Client: What surface does this nanobody cover? The target is a histidine kinase from Desulfuromonadales, possibly just one domain: MITLLIVDDSPIARQILKKCLPKEDNYSIIEACNGQEALEKFRQFRPEITFMDMTMPVMDGFQAIAEIKKLDPQAIIIAATADVQKKAKQRIADLGALMHLPKPASPKAVRDALAKAEQALREQI

The starting nanobody is: QVQLQESGGGLVQAGGSLRLSCAASGTISRFHRIGWYRQAPGKERELVAGILRRGDTFYADSVKSRFTISRDNAKNTVYLQMNSLKPEDTAVYYCAALDLGEKITSYWGQGTQVTVSS

Predicted structure:
Amino acid sequence: MITLLIVDDSPIARQILKKCLPKEDNYSIIEACNGQEALEKFRQFRPEITFMDMTMPVMDGFQAIAEIKKLDPQAIIIAATADVQKKAKQRIADLGALMHLPKPASPKAVRDALAKAEQALREQI
Amino acid sequence: QVQLQESGGGLVQAGGSLRLSCAASGTISRFHRIGWYRQAPGKERELVAGILRRGDTFYADSVKSRFTISRDNAKNTVYLQMNSLKPEDTAVYYCAALDLGEKITSYWGQGTQVTVSS
Repeated sequence: MITLLIVDDSPIARQILKKCLPKEDNYSIIEACNGQEALEKFRQFRPEITFMDMTMPVMDGFQAIAEIKKLDPQAIIIAATADVQKKAKQRIADLGALMHLPKPASPKAVRDALAKAEQALREQI
Repeated sequence: QVQLQESGGGLVQAGGSLRLSCAASGTISRFHRIGWYRQAPGKERELVAGILRRGDTFYADSVKSRFTISRDNAKNTVYLQMNSLKPEDTAVYYCAALDLGEKITSYWGQGTQVTVSS
């Protein structure tokens, strides 16, 4: 079972994302409400895929991605953001995130992101 | 196709120890992840411990420092050493593996009962 880490300070946002997951469930879900908790959960559970909200108050998503990538350079991180400007996308890519996901999450966007993440997992062999 | 077979469950007194074994019918060193889940009556299945292909181990908070996962690639076997057992550890324990081959595949054992009494 693939382990997903969902990081967002909004419980409603986390619930929306969980409802977008495919019904053919092969996912074990771990949640975090800030970047610091996300790093602790990542260290403890080593999730295969991380959805990272980019505007969290304690440690923003950019800081959290950077710390996770220090721990595991092959970590697969999908950056969830409402900011789709080219500068924000480039900053996310420079940190080594796999891709961005527009907020609010939608079933199609989540399915497409998961397909990309699973392909990236296979390529790490 | 890989088959996983758990063994080593049983009845034990609180404070006691058990060692679970998961024997695989195929080579375990290729799995991205292999580990243990548990499910108590009326509760959701939860992750207990796992070991990555590279050898890194991880544990749920509730079992940290009491349980130790290990593997023997030559025997295609994964072990869960459970020490300082508590009644809340009572559950069916499942071995599970994630294979990232041509198609991502999850394998599950049939489970072994662990019961911890007073």

Consultant: It covers the target's N-terminal Met1 and Ile2, a helix end and loop from Gln44 to Glu48, and the C-terminal helix around Leu121. Numbering is sequential along each chain, not by an antibody scheme. Every structure here, and every gain, loss or tie, is computed rather than measured. Each variant is compared with the parent, the best design so far.

Client: The binder's Leu98, in CDR3, rests against the target's Met1, Ile2 and Glu48. What does L98Y do?

Consultant: It is predicted to weaken binding. The variant cannot be placed reliably, so its contacts are unknown, but tyrosine may be too bulky here.

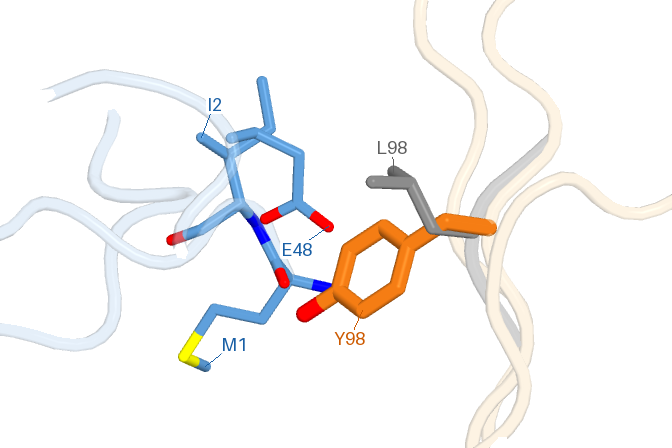
L98Y overlaid on the parent's pose near Met1, Ile2 and Glu48, with the old side chain gray, the new one orange and target residues blue. Throughout, dashed lines are the polar contacts of just the one model drawn; some don't hold up in repeat predictions, and the text doesn't count them.

Client: What about R33F, L52D, L98F and L100Y together? Arg33 in CDR1 bonds to the target's Met1 backbone and pairs with Glu48. Leu52 touches target Arg46, Leu98 sits as before, and Leu100 touches target Leu121.

Consultant: This variant ranks worse, with no dependable binding geometry. Removing a salt bridge while adding aromatic bulk could explain it, but no single mutation can be blamed.

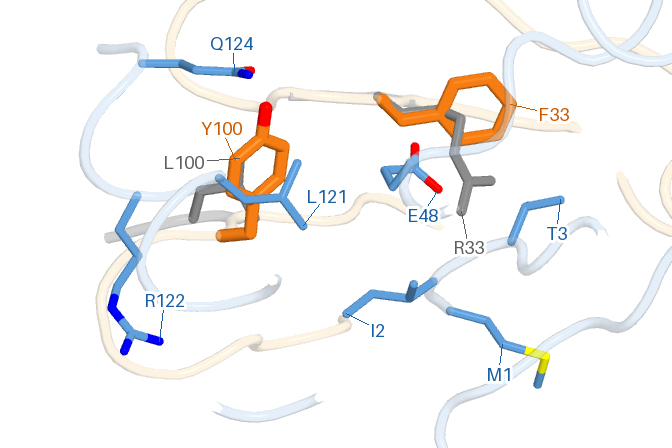
L100Y and R33F overlaid on the parent's pose, near target Met1, Glu48 and Leu121.

Client: And R53L with D56N, in CDR2? Arg53 grazes the target's Ile125, and Asp56 forms a salt bridge with its Arg46.

Consultant: Predicted binding is reduced, and the placement is again uncertain. Asparagine lacks the charge that complements Arg46, a plausible cost, though R53L may contribute.

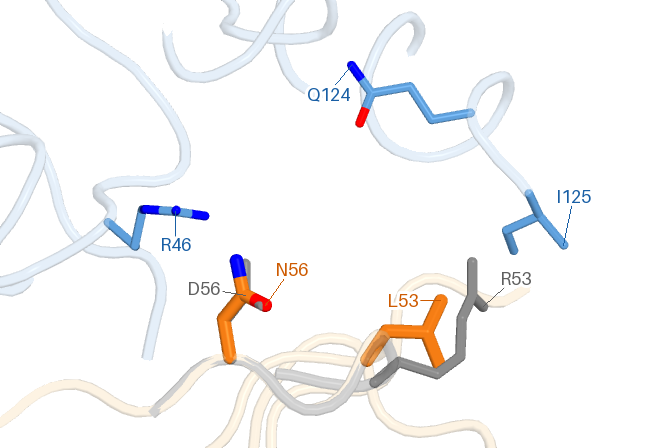
R53L and D56N overlaid on the parent's pose, near target Arg46 and Ile125.

Client: Phe58, also in CDR2, lies against the target's Phe45 and Arg46. How does F58I fare?

Consultant: It ranks far better and becomes the parent. Ile58 keeps the contact with Phe45. No added contact explains the gain, but a compact hydrophobic side chain may fit beside that ring more easily than another ring does.

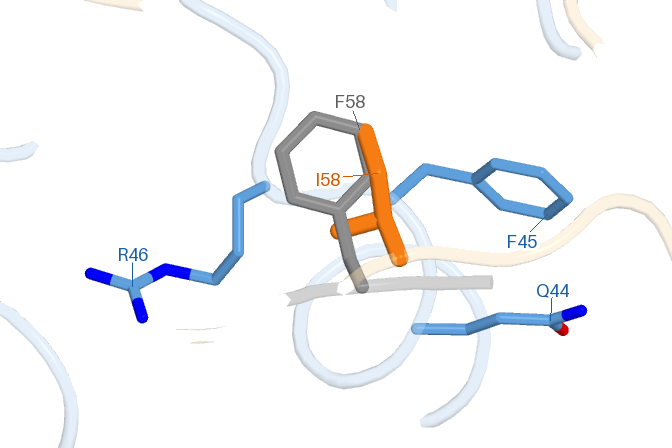
F58I beside target Gln44, Phe45 and Arg46.

Client: Next are L52Y and Y59F. Leu52 touches the target's Arg46, and Tyr59 hydrogen-bonds through its backbone to target Gln44.

Consultant: This is expected to be a much weaker binder. Tyr52 only skims Phe45, Arg46 and Glu48, and Phe59 has no lasting contact. The binder's Arg33 also loses a hydrogen bond that it makes to target Thr3 in the parent. The larger residue at 52 may displace CDR2, although the mutations are not separated.

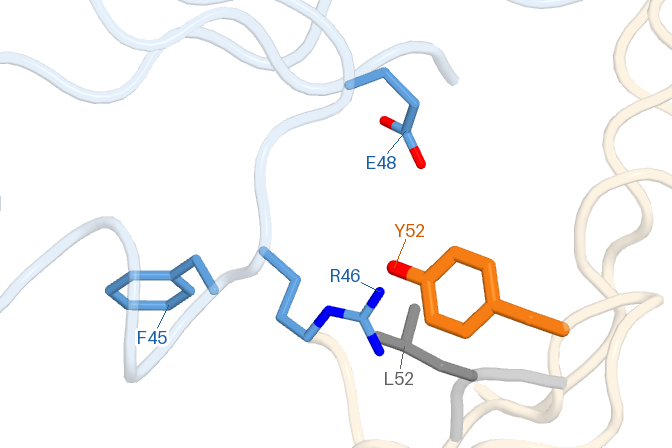
L52Y beside target Phe45, Arg46 and Glu48.

Client: What of R54K, I58F, E102D and K103R? In this parent Arg54 has no stable contact, Ile58 touches the target's Phe45, Glu102 makes a backbone hydrogen bond to target Arg122, and Lys103 brushes that arginine.

Consultant: The variant is inferior by the score. Phe58 still meets Phe45, Asp102 only brushes Arg122, and Lys54 and Arg103 hold no contact. Undoing the favorable F58I is a likely cause, and the lost hydrogen bond may add to it.

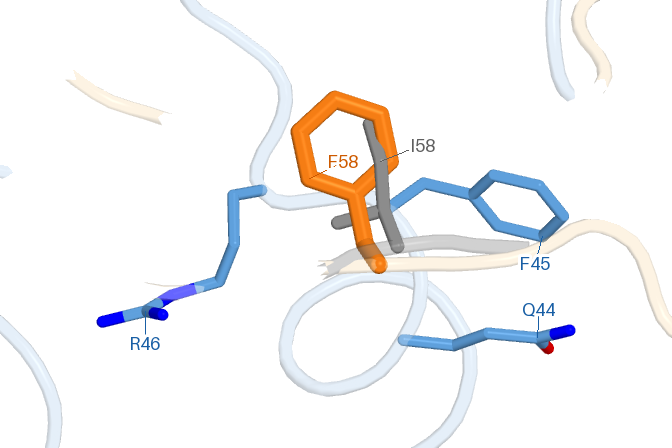
I58F beside target Gln44, Phe45 and Arg46.

Client: Ile104 in CDR3 nestles among the target's Ile2, Glu118 and Arg122. What happens with I104M?

Consultant: Predicted binding is reduced. Met104 reaches the same residues, but the binder's Leu98 loses touch with Met1 and Glu48. Isoleucine's branched shape may help seat the rest of the loop.

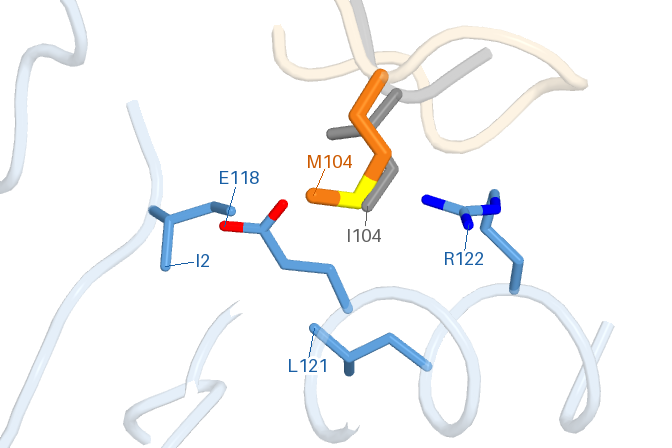
I104M among target Ile2, Glu118, Leu121 and Arg122.

Client: And R33K with L100V? Arg33 now bonds to the target's Thr3 and Arg46 backbone and pairs with Glu48, while Leu100 touches target Leu121.

Consultant: Together they are predicted to strengthen binding, and both carry forward. Lys33 keeps the salt bridge and Thr3 bond, exchanges the Arg46 backbone for that of Met1, and lies against Glu48. Val100 touches Leu121, Arg122 and Ile125, perhaps because a shorter side chain lets the loop approach the helix. Either mutation could supply the gain.

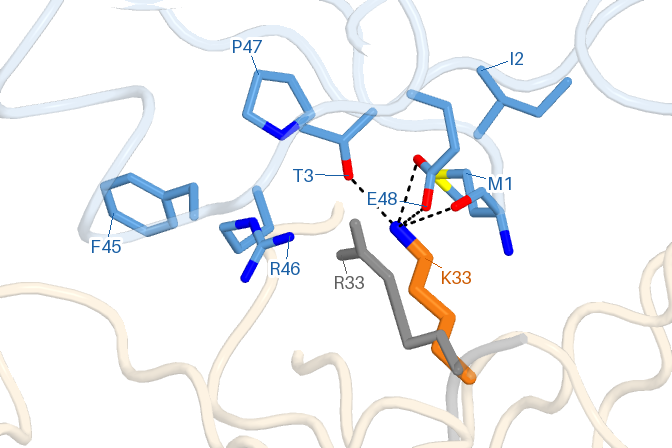
R33K beside target Met1, Thr3, Arg46 and Glu48.

Client: Asp56 still pairs with the target's Arg46. What does D56E do?

Consultant: Predicted binding is essentially unchanged, so the parent stays. Glu56 forms the same salt bridge, suggesting that charge matters more than length here.

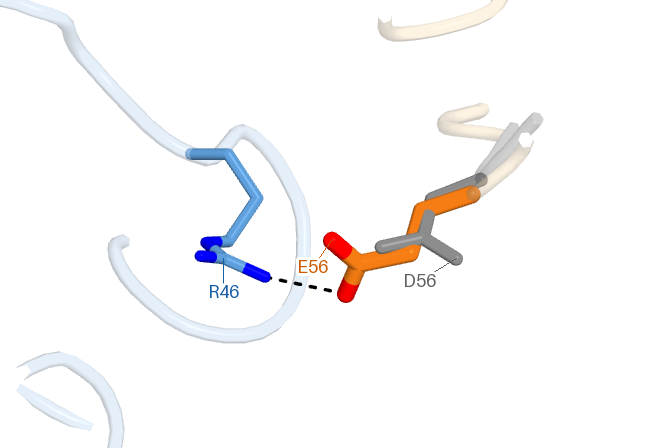
D56E beside target Arg46.

Client: How about Y59K and V100Y? Tyr59 has its backbone bond to the target's Gln44, and Val100 sits against target Leu121, Arg122 and Ile125.

Consultant: That variant ranks worse. Lys59 preserves the backbone bond, but Tyr100 misses Ile125. The binder's Arg54 gains a hydrogen bond to target Gln74, while Lys33 no longer nestles against Glu48. A ring at 100 may shift the binder, though Y59K could share the cost.

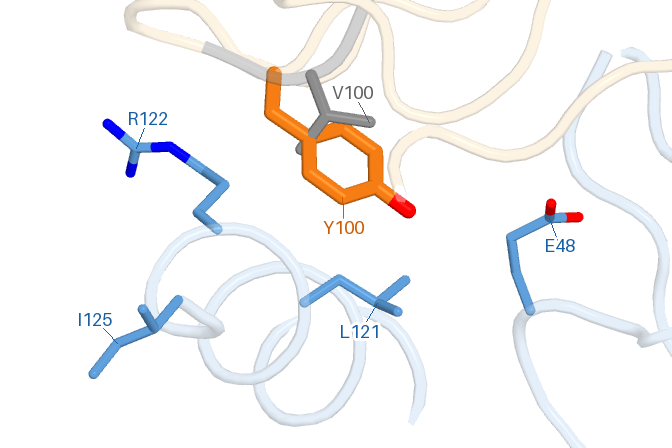
V100Y with target Glu48, Leu121, Arg122 and Ile125.

Client: Then K33I with D56E? Lys33 engages the target's Met1, Thr3 and Glu48, and Asp56 pairs with its Arg46.

Consultant: Predicted binding is sharply reduced, and no trustworthy pose emerges. Since D56E alone is neutral on this parent, K33I is the likely cause. Isoleucine can supply neither lysine's charge nor its side-chain hydrogen bonds.

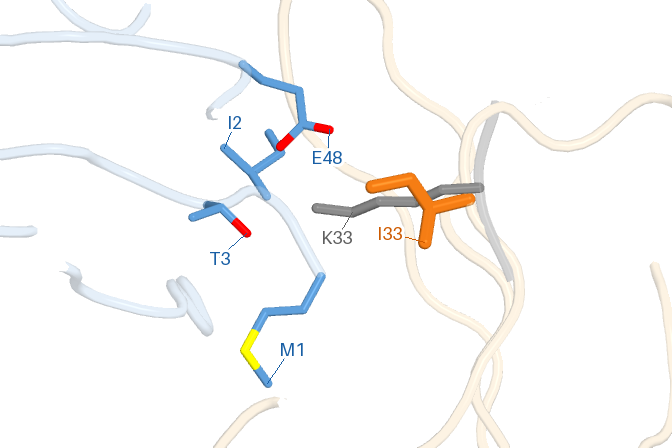
K33I overlaid on the parent's pose, near target Met1, Thr3 and Glu48.

Client: What about V100F and I104Y? Val100 meets the target's Leu121, Arg122 and Ile125, and Ile104 its Ile2, Glu118 and Arg122.

Consultant: The pair is expected to make a weaker binder. Phe100 retains only Ile125, Tyr104 trades Glu118 for Leu121, and the binder's Lys33 loses its close fit against Glu48. The rings may crowd the helix, though their effects cannot be separated.

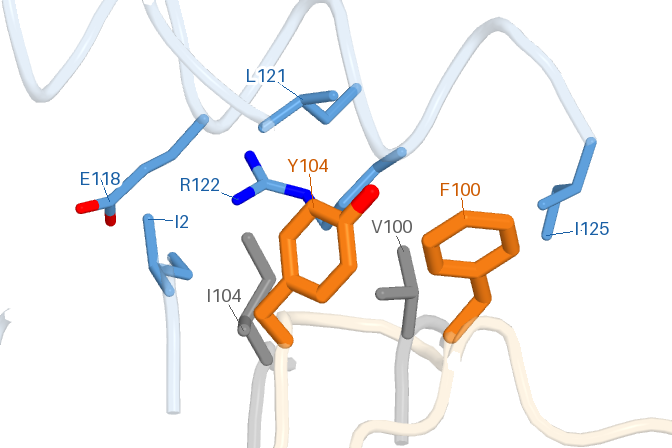
I104Y and V100F near target Ile2, Glu118, Leu121, Arg122 and Ile125.

Client: And K33R with L52T? Lys33 has its bonds to the target's Met1, Thr3 and Glu48, and Leu52 touches target Arg46.

Consultant: It ranks about level, and the parent is kept. Arg33 makes the same hydrogen bonds and salt bridge. Thr52 has no persistent contact, and the binder's Ile58 loses a contact with target Gln44. Unless the effects cancel, either positive residue serves at 33 and Leu52's contact is dispensable.

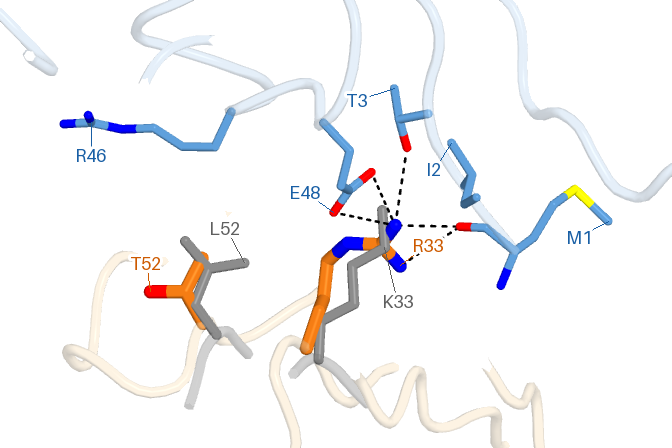
K33R and L52T near target Met1, Thr3, Arg46 and Glu48.

Client: What do R54N, Y59L, E102Q and K103E do together? Arg54 has no stable contact, Tyr59 bonds through its backbone to the target's Gln44, and Glu102 and Lys103 only brush target Arg122.

Consultant: The variant is superior by the score and becomes the parent. Its contacts do not explain why: these positions behave as before, and the binder's Ile58 loses its touch on Gln44. Less positive charge near the target's Arg46 and Arg122 might help, but no mutation can be singled out.

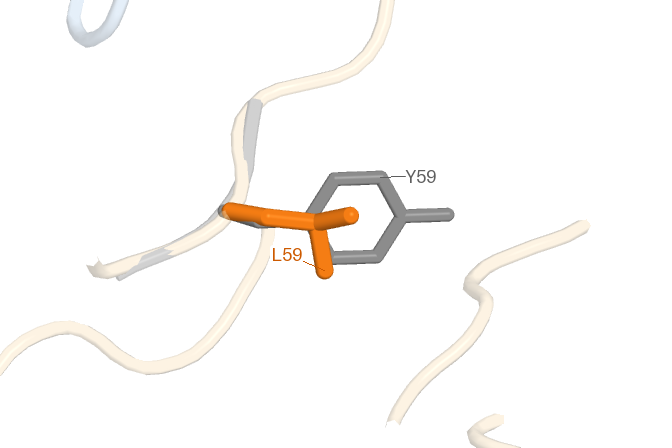
Y59L, with no target residue close enough to be drawn.

Client: Leu98 still touches the target's Met1, Ile2 and Glu48. How does L98I fare?

Consultant: It is predicted to weaken binding greatly. Ile98 keeps Met1 and Ile2 but misses Glu48, and the binder's Lys33 stops resting against that glutamate too. With tyrosine also unfavorable, the site seems to need leucine's particular shape.

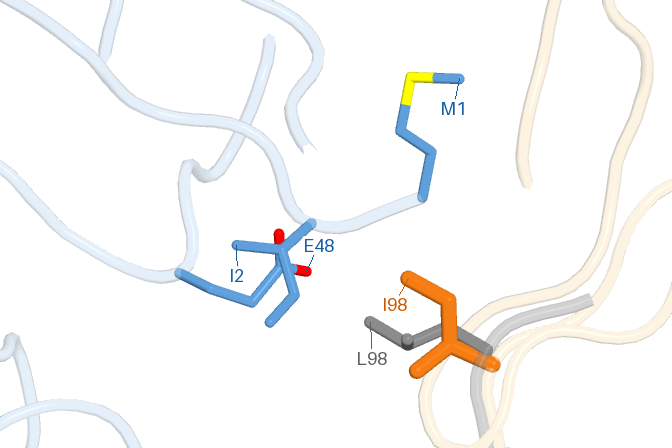
L98I beside target Met1, Ile2 and Glu48.

Client: Which design is best overall?

Consultant: The one carrying R33K, R54N, F58I, Y59L, L100V, E102Q and K103E. It ranks far better than the start, and its predicted interface is moderately confident: QVQLQESGGGLVQAGGSLRLSCAASGTISRFHKIGWYRQAPGKERELVAGILRNGDTILADSVKSRFTISRDNAKNTVYLQMNSLKPEDTAVYYCAALDVGQEITSYWGQGTQVTVSS

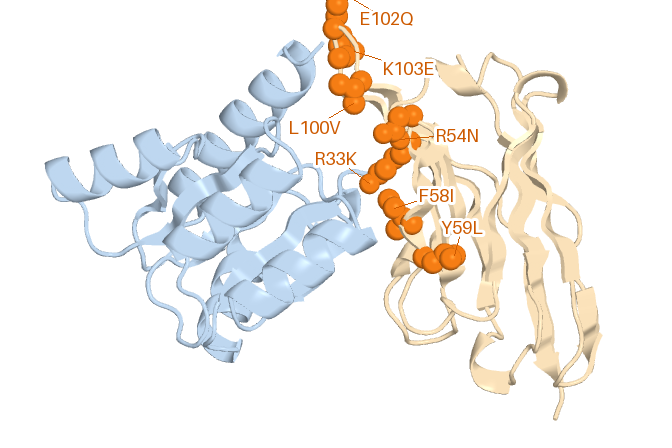
The final complex, with the target pale blue, the binder pale orange and side chains that differ from the start as orange spheres.

Client: So what does this target want from a binder?

Consultant: The predictions favor complementary charges: lysine or arginine at binder position 33 for the target's Glu48, and aspartate or glutamate at 56 for its Arg46. They favor aliphatic side chains of the appropriate shape, with Ile58 against target Phe45, Leu98 against Met1, Ile2 and Glu48, and Val100 and Ile104 along the C-terminal helix.

In the final model, the binder's His32 also bonds to Glu48. Its framework helps too, with Tyr37 and Trp108 on Met1, Leu47 on Phe45 and Asp61 bonded to Gln44. Position 59 binds through its backbone, so its side chain seems less constrained.

The predictions argue against losing the charge at 33 and probably at 56, returning to phenylalanine at 58, or making even conservative swaps at 98 and 104. Aromatic residues at 52, 98, 100 and 104 also look best avoided, though only at 98 is one tried alone.